Nanobody against a bacterial OB-fold protein: notes on mutations at the interface

The surface that the binder covers is built mostly from strands of the target, with a short helical stretch and some loops at its edge. The target is an OB-fold protein from Levilactobacillus, and the chain used here may be one domain of it. The binder is a nanobody, a single antibody domain that makes its contacts through three loops, CDR1, CDR2 and CDR3. Residues are numbered sequentially along each chain, not by an antibody scheme.

Target sequence: MSLDDFIGNPERYEGKNIKTSGTVSYIQRESDNNTMDYVVLNNSDDSAATVTEIEVEDMHDNHITEGDNITVEGGGLTQTVKLHGKTLKSDIIVDSVIVN
Starting binder: QVQLVESGGGLVQAGGSLRLSCAASGFTYSVWRMEWYRQAPGKEREGVASIKRFGHGTRYADSVKGRFTISRDNAKNTVYLQMNSLKPEDTAVYYCNVYAPIRNSLSKQYWGQGTQVTVSA

Predicted complex (target, then binder):
């Protein structure tokens, strides 16, 4: 599915398995729990973004860095959170990730 | 209030088996990842096994692979750890952990109180 469809309609995908792709624009690696990194994915024109939550082992194993285009599969949520000065309205808890 | 309650620990002889359970309650959203950790006296807490909600796998510490099996029953919001071929070095307090979202916040870890497993030679 497209990232734009998810970001524009996160309530349709609440608690459902989704698979989508986006560009990593920000990574927060300093969470207190140190089990998940918070990764912001942008759509293709950088007009919209979602937060994703990716296991540190998957971040390391796939060498994920800012600028990468990645495909994620996981559970979708409606959220309202502020991360790195941006308010994000959706979230994906990632079960699997690959770098495209 | 969210709660995690571990059970099933006890004393067992080497080579024996135990099955741990952890019942999770009070969560508004689905629990995405459930884990078992353990801590022996004088050592740091270490990960033992994890299981994800949507079938993308289980993970095990090398020291327990082939002997321990993690599983979950989403209808009961409960995670299990089947421990076979137990060794004295498996002696520890075993903790249940879940990773779950809450409303208007990123997901957090929640810990149980632990259950003692003692394996005698």
């Amino acid at each position: 599915m497209s990232l734009d469809d998810f970001i524009g309609n996160p309530e349709r995908y609440e608690g459902k398995n989704i698979k989508t792709s986006g560009t990593v624009s920000y990574i927060q690696r300093e969470s207190d729990n140190n089990t998940m990194d918070y990764v912001v994915l942008n759509n293709s024109d950088d007009s919209a973004a979602t937060v994703t939550e990716i296991e540190v082992e998957d971040m390391h194993d796939n060498h994920i860095t800012e600028g990468d285009n990645i495909t994620v599969e996981g559970g979708g949520l409606t959220q309202t959170v502020k991360l790195h000065g941006k308010t994000l309205k959706s979230d994906i808890i990632v079960d699997s990730v690959i770098v495209n | 209030q969210v709660q995690l309650v571990e059970s099933g620990g006890g004393l067992v002889q080497a080579g024996g088996s135990l099955r741990l359970s952890c019942a999770a309650s009070g969560f508004t959203y689905s629990v995405w990842r459930m884990e078992w950790y353990r801590q022996a006296p004088g050592k740091e807490r270490e990960g033992v096994a994890s299981i994800k909600r949507f079938g993308h796998g289980t993970r095990y510490a090398d020291s327990v692979k082939g002997r321990f099996t993690i599983s979950r029953d989403n209808a009961k919001n409960t995670v299990y750890l089947q421990m076979n071929s137990l060794k004295p070095e498996d002696t520890a307090v075993y903790y249940c952990n879940v990773y779950a979202p809450i409303r208007n916040s990123l997901s957090k870890q929640y810990w149980g109180q632990g259950t003692q497993v003692t394996v005698s030679a």

Two kinds of chemistry meet on this surface. The target offers acidic side chains, among them E53, E55, E57, D58 and D95, and a less polar area around M36, L77 and I93, with G74 and G75 close by. In the starting binder, K52 and R59 (CDR2) form salt bridges with the target's E55 and D58, and R33 (CDR1) forms one with E55. W32 (CDR1) and P101 (CDR3) cover the less polar area, and the backbone of CDR3 hydrogen-bonds to the target's Q79.

Every structure here, and every verdict on binding, is computed from predicted complexes; nothing was measured. The incumbent is the best design so far, and each new design is compared with it.

1. The first design carries K52R + R53W, both in CDR2. K52 forms salt bridges with the target's E55 and D58, and its side chain hydrogen-bonds to the backbone of D95. R53 has no steady contact. Predicted binding is essentially unchanged, so the starting binder remains the incumbent. R52 repeats every contact of K52, as one positive charge replacing another might, while W53 only grazes the target's G15 and D95.

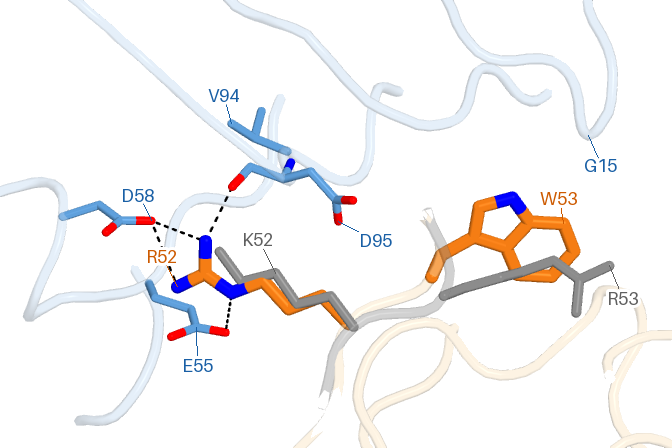
K52R and R53W near target residues G15, E55, D58 and D95; old side chains gray, new ones orange, target residues blue. Dashes in these pictures mark polar contacts in a single prediction; the text counts only contacts that most of the models share.

2. The next design combines R53W with two CDR3 mutations, Y99L + N104G. Y99 packs against the target's M36 and hydrogen-bonds to E53; N104 uses its backbone to bond to Q79. This trio is predicted to strengthen binding and becomes the incumbent. L99 stays on M36 without the bond to E53, G104 keeps the backbone bond, and W53 just touches G15. Leucine is probably a good match for a nonpolar methionine, but the three mutations share the credit.

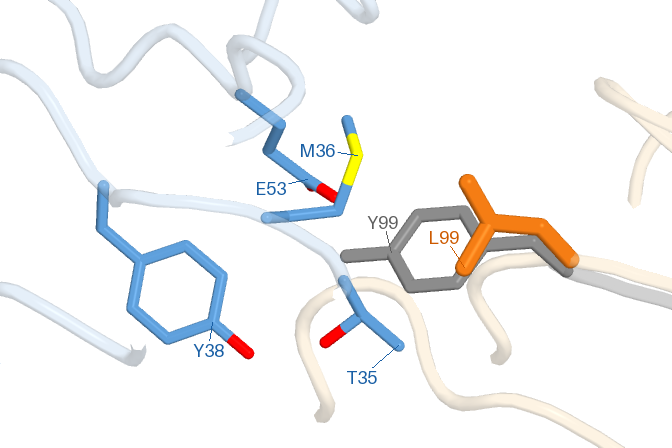
Y99L with target residues T35, M36, Y38 and E53.

3. K52R returns, now with S105Q in CDR3. In the incumbent, K52 has a salt bridge with the target's E55 and a side-chain bond to the backbone of D95, while S105 bonds to Q79 through its backbone. The modelled interaction gets stronger, and both mutations are carried forward. R52 reaches D58 as well as E55, Q105 keeps the backbone bond, and the binder's R103 gains a salt bridge with E14. More pairing of opposite charges is a likely reason, though the two mutations are not separated.

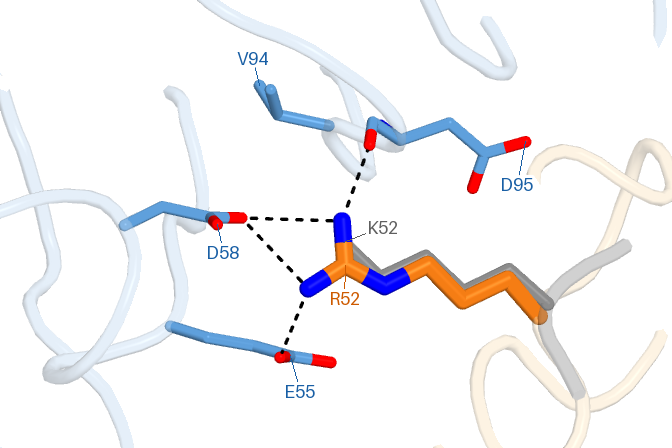
K52R with target residues E55, D58, V94 and D95.

4. Four mutations come together: Y29K in CDR1 and P101W + R103S + G104K in CDR3. Y29 packs on the target's E14 and L77 and bonds to the backbone of T78. P101 lies on L77 and I93, R103 pairs with E14 and bonds to T78, and G104 makes a backbone bond to Q79. The result is a much poorer predicted binder, and the incumbent stays. The model is too uncertain for new contacts to be read. Tryptophan's bulk in place of proline may be hard to fit, but no single mutation can be blamed.

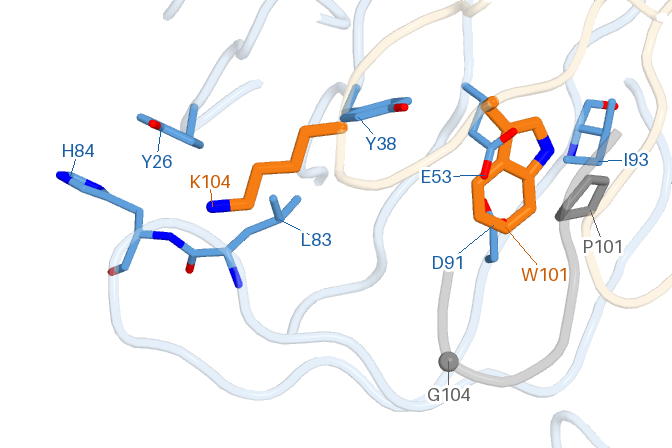
P101W and G104K, the variant laid onto the earlier design's pose, with target residues Y38, E53, L83 and I93.

5. Two CDR3 mutations follow, P101A + L106M. P101 packs on the target's L77 and I93; L106 packs on Y38, V51, E53 and V81. Predicted binding is weaker, and the incumbent is kept. A101 has no steady contact, and M106 loses V51. Backbone bonds from I102 to Q79 and from S107 to Y38 also disappear. The smaller alanine probably gives up useful nonpolar contact.

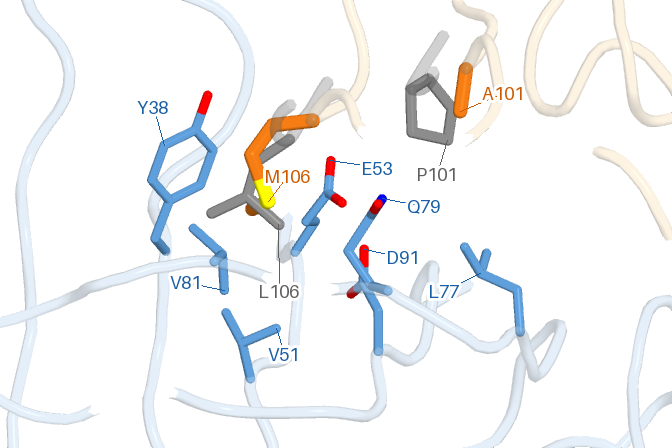
L106M and P101A with target residues Y38, V51, L77 and V81.

6. This design joins Y29F (CDR1), F54Y (CDR2) and G104M + L106D (CDR3). Y29 and L106 have the contacts already described, and G104 bonds to the target's Q79 through its backbone. F54 packs on K16, N17, G74, G75 and D95, with a backbone bond to D95. The modelled interaction gets far weaker, so nothing is carried forward. Again the contacts cannot be read reliably. One plausible problem is D106, which would put a negative charge where L106 had packed beside the target's E53.

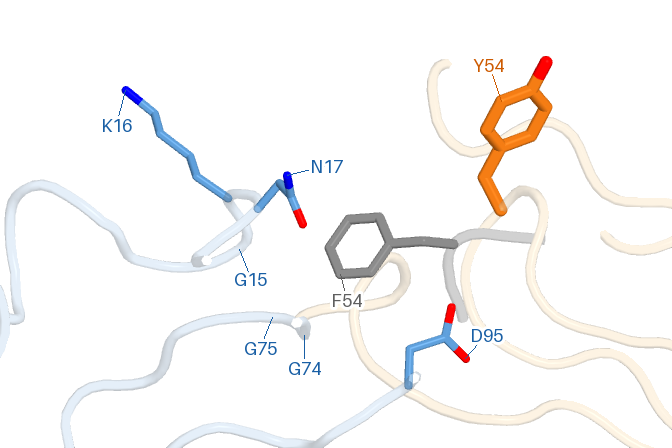
F54Y with target residues K16, N17, G74, G75 and D95.

7. F54L in CDR2 is paired with R103P in CDR3. F54 covers the target's K16, N17, G74, G75 and D95; R103 has its salt bridge with E14 and its bonds to T78. Predicted binding barely moves, and the incumbent stands. L54 packs on N17, E73 and D95 and keeps the backbone bond to D95, while P103 only brushes Q79. W53 now packs on G15 and K16, which may offset what R103 gives up.

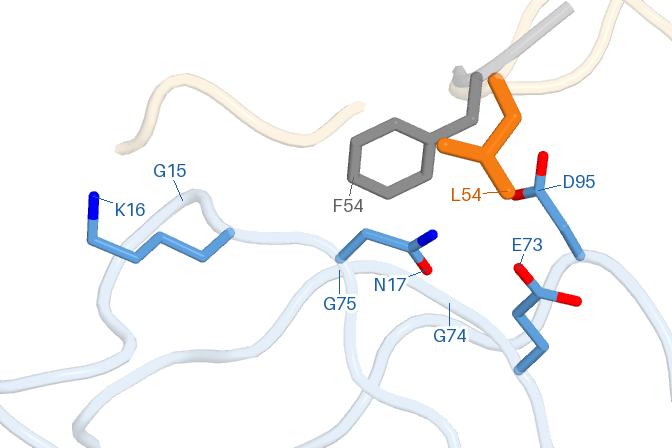
F54L with target residues K16, N17, E73, G74 and D95.

8. Three loops change at once: Y29I, R52K and I102N. Y29 packs on the target's E14 and L77 and bonds to the backbone of T78; R52 pairs with E55 and D58; I102 makes a backbone bond to Q79. This is a poorer predicted binder, and the incumbent remains. The binder shifts on the target. I29 has no steady contact, K52 pairs with D95 instead of E55 and D58, and N102 only grazes Q79. Isoleucine's side chain cannot hydrogen-bond as tyrosine's can, which may be part of the loss.

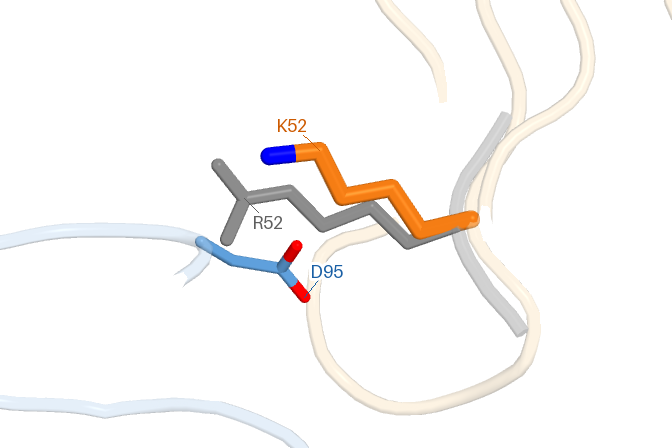
R52K with target residue D95, the old binder laid onto the new pose.

9. R52K appears again, with G104N + L106F in CDR3. R52 and G104 have the contacts given above, and L106 packs on the target's Y38, V51, E53 and V81. Predicted binding is much weaker, and the incumbent holds. Yet K52 keeps both salt bridges, N104 adds a bond to the backbone of T80, and F106 loses only V51. The larger ring may fit poorly, but these contacts do not explain so large a drop.

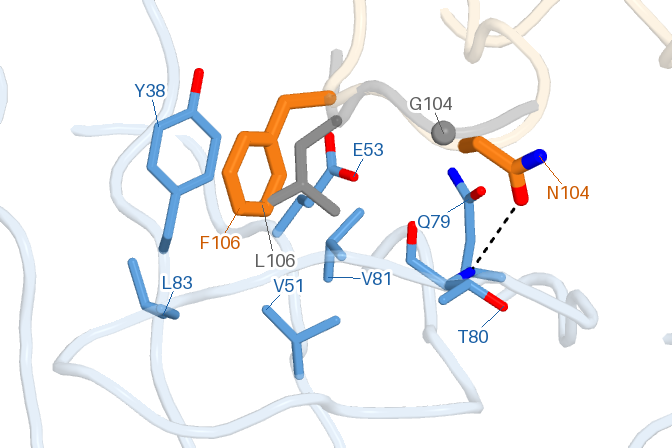
L106F and G104N with target residues Y38, V51, Q79 and T80.

10. F54L comes back with L99A + S107N in CDR3. L99 packs on the target's M36. S107 bonds to Y38 and E53 through its backbone, and to E53 through its side chain as well. The design is predicted to weaken binding severely, so the incumbent is unchanged. L54 settles as it did in design 7, but A99 has no steady contact and N107 merely skims its neighbors. Since F54L was tolerated beside R103P, suspicion falls on the other two mutations; alanine is probably too small to cover M36.

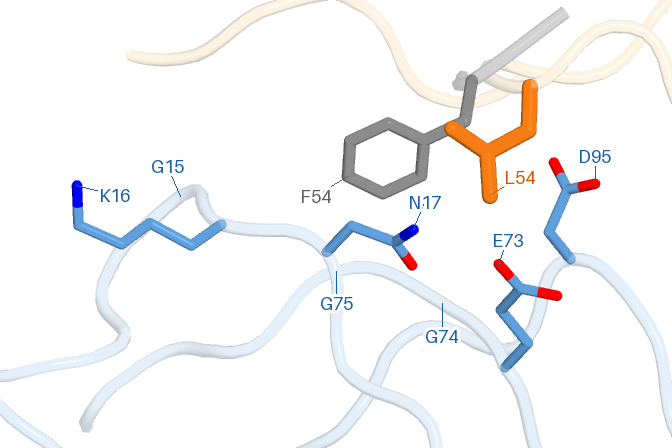
F54L with target residues K16, N17, E73, G74 and D95.

11. Design 7's pair, F54L + R103P, is now joined by S30H in CDR1 and P101A in CDR3. S30 has no steady contact, and P101 packs on the target's L77 and I93. Predicted binding is stronger, and all four mutations enter the incumbent. H30 packs on G15, A101 and P103 touch only lightly, W32 gains G75 and L77, and R33 bonds to T35. As the pair alone changed little, the gain seems to need S30H, P101A or both, perhaps because H30 adds contact where serine had none.

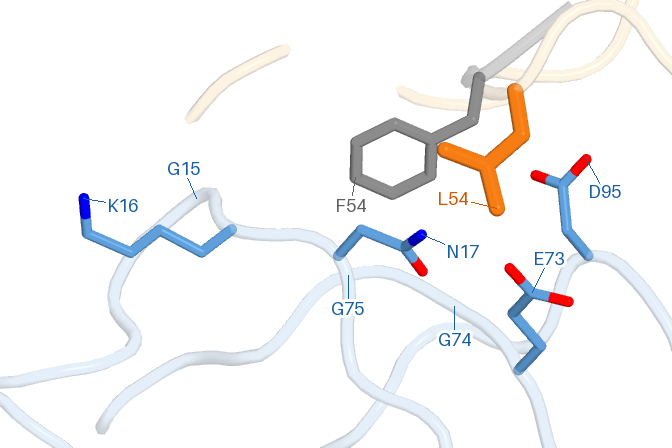
F54L with target residues K16, N17, E73, G75 and D95.

12. P103L + S107Q both fall in CDR3. P103 only brushes the target's Q79, while S107 bonds to E53 through both backbone and side chain. The modelled interaction becomes far weaker, and the incumbent stays. No new contacts can be read with confidence. Glutamine is much larger than serine and may disturb the close contact with E53, but P103L could contribute too.

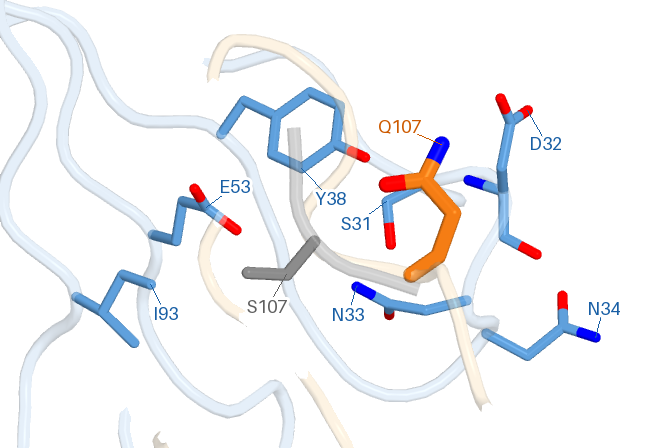
S107Q, the variant laid onto the earlier design's pose, with target residues N33, Y38, E53 and I93.

13. W53S in CDR2 meets Q105N + L106F in CDR3. W53 makes a backbone bond to the target's D95, Q105 makes one to Q79, and L106 packs on Y38, V51, E53 and V81. This is a far poorer predicted binder and is not carried forward. S53 has no steady contact, and the backbone bonds from I102 and G104 to Q79 are lost. N105 keeps its bond, and F106 even adds L83. Losing the large aromatic surface at 53 may hurt, but the design does not isolate it.

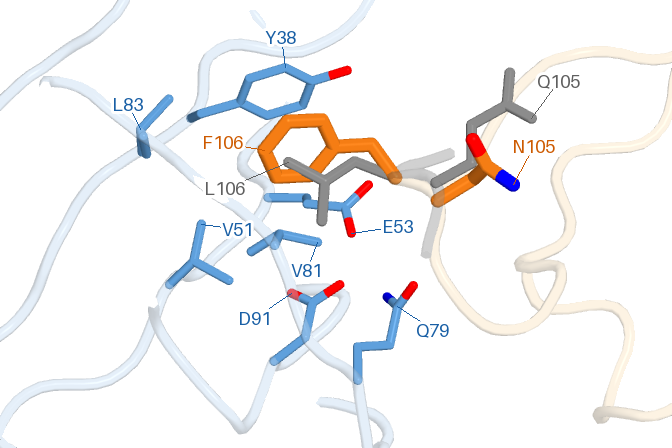
L106F and Q105N with target residues Y38, V51, Q79 and L83.

14. Here G55H (CDR2) is combined with I102T + L106Q (CDR3). G55 grazes the target's D95, I102 has its backbone bond to Q79, and L106 sits in its usual place. Predicted binding falls sharply, leaving the incumbent as it was. The binder shifts: H55 bonds to E73 and D95, T102 hardly meets E14, and Q106 packs only on Q79. The longer, polar glutamine probably replaces leucine's packing poorly, and the new bonds from H55 do not make up for it.

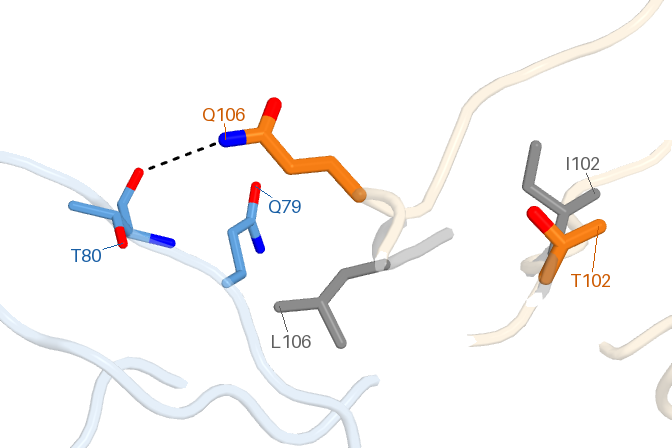
L106Q and I102T with target residues Q79 and T80, the old binder laid onto the new pose.

15. Both mutations lie in CDR2: R52N + L54F. R52 has a salt bridge with the target's D58 and a side-chain bond to the backbone of D95; L54 packs on N17, E73 and D95, with its own backbone bond to D95. The pair is predicted to weaken binding greatly, and the incumbent is retained. N52 keeps only a bond to D95, F54 packs on K16 and N17, and R59 loses its salt bridge with E57. Uncharged asparagine cannot form a salt bridge, a likely part of the cost.

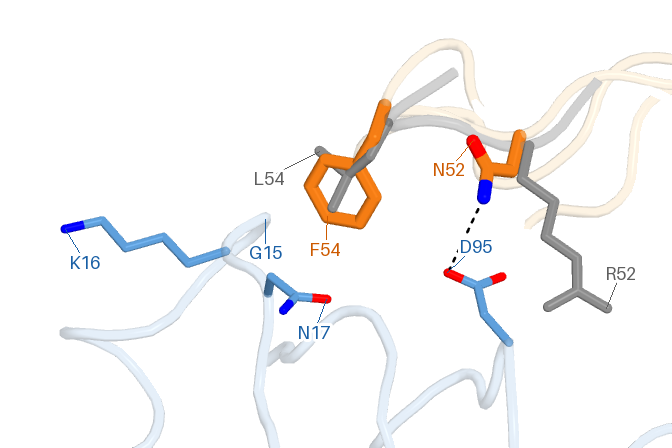
L54F and R52N with target residues K16, N17 and D95, the old binder laid onto the new pose.

16. I102E + L106S both change CDR3. I102 bonds to the target's Q79 through its backbone, and L106 packs on Y38, V51, E53 and V81. Predicted binding is stronger, and this design becomes the incumbent. E102 has no steady contact, so its role is unclear. S106 packs on Y38 and hydrogen-bonds to both Y38 and Q79, while R59 gains a salt bridge with D61. A small polar side chain may suit these polar neighbors, though the two mutations were tried only together.

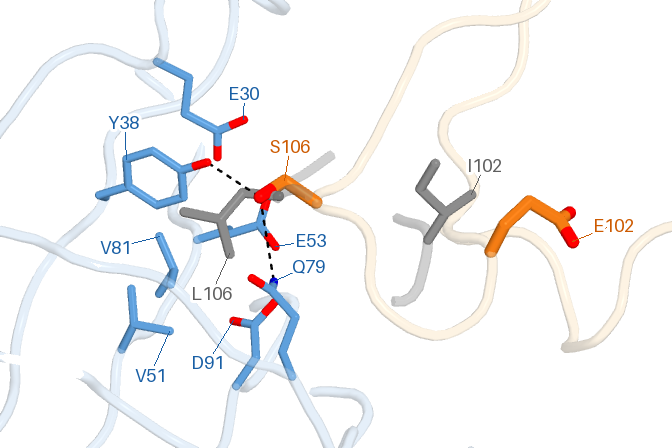
L106S and I102E with target residues Y38, V51, E53 and Q79.

This last incumbent is the best design overall, and a much stronger predicted binder than the starting one.

Final binder: QVQLVESGGGLVQAGGSLRLSCAASGFTYHVWRMEWYRQAPGKEREGVASIRWLGHGTRYADSVKGRFTISRDNAKNTVYLQMNSLKPEDTAVYYCNVLAAEPGQSSKQYWGQGTQVTVSA

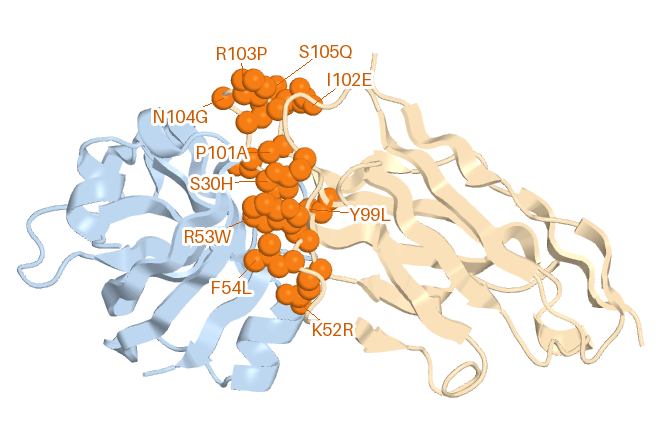
The whole final complex, target pale blue and binder pale orange, with the side chains that differ from the start as orange spheres.

What does this target want from a binder? The predictions favor positive charge in CDR1 and CDR2, facing the target's acidic residues. R33 pairs with E55, R52 with D58, and R59 with E57 and D61. At 52, arginine is the safer choice: lysine can make the same pairs, but both returns to it came in weaker designs, always with other mutations. Asparagine gives up the charge.

The less polar area favors broad or nonpolar side chains. W32 covers G75 and I93, W53 lies over N17, G74 and G75, and L99 packs on M36. Y29 is worth keeping, since it packs on L77 and bonds to E14, and every design that replaced it did worse. At 54, leucine works in the final design, but its value depends on its partners.

In CDR3, the predictions favor small residues at several positions. G104 is best left alone, as lysine, methionine and asparagine all appeared in much weaker designs. S107 bonds to N33 and E53, and both larger amides there came with large losses. Position 106 is the most selective: methionine, phenylalanine, aspartate and glutamine all accompanied losses, while serine came with a gain, so polarity alone does not decide it.

Avoid, then, removing charge at 52, shrinking 53 or 99, and adding bulk at 104 or 107. Most of these mutations were tried in groups, so each rule is a good first guess to test singly.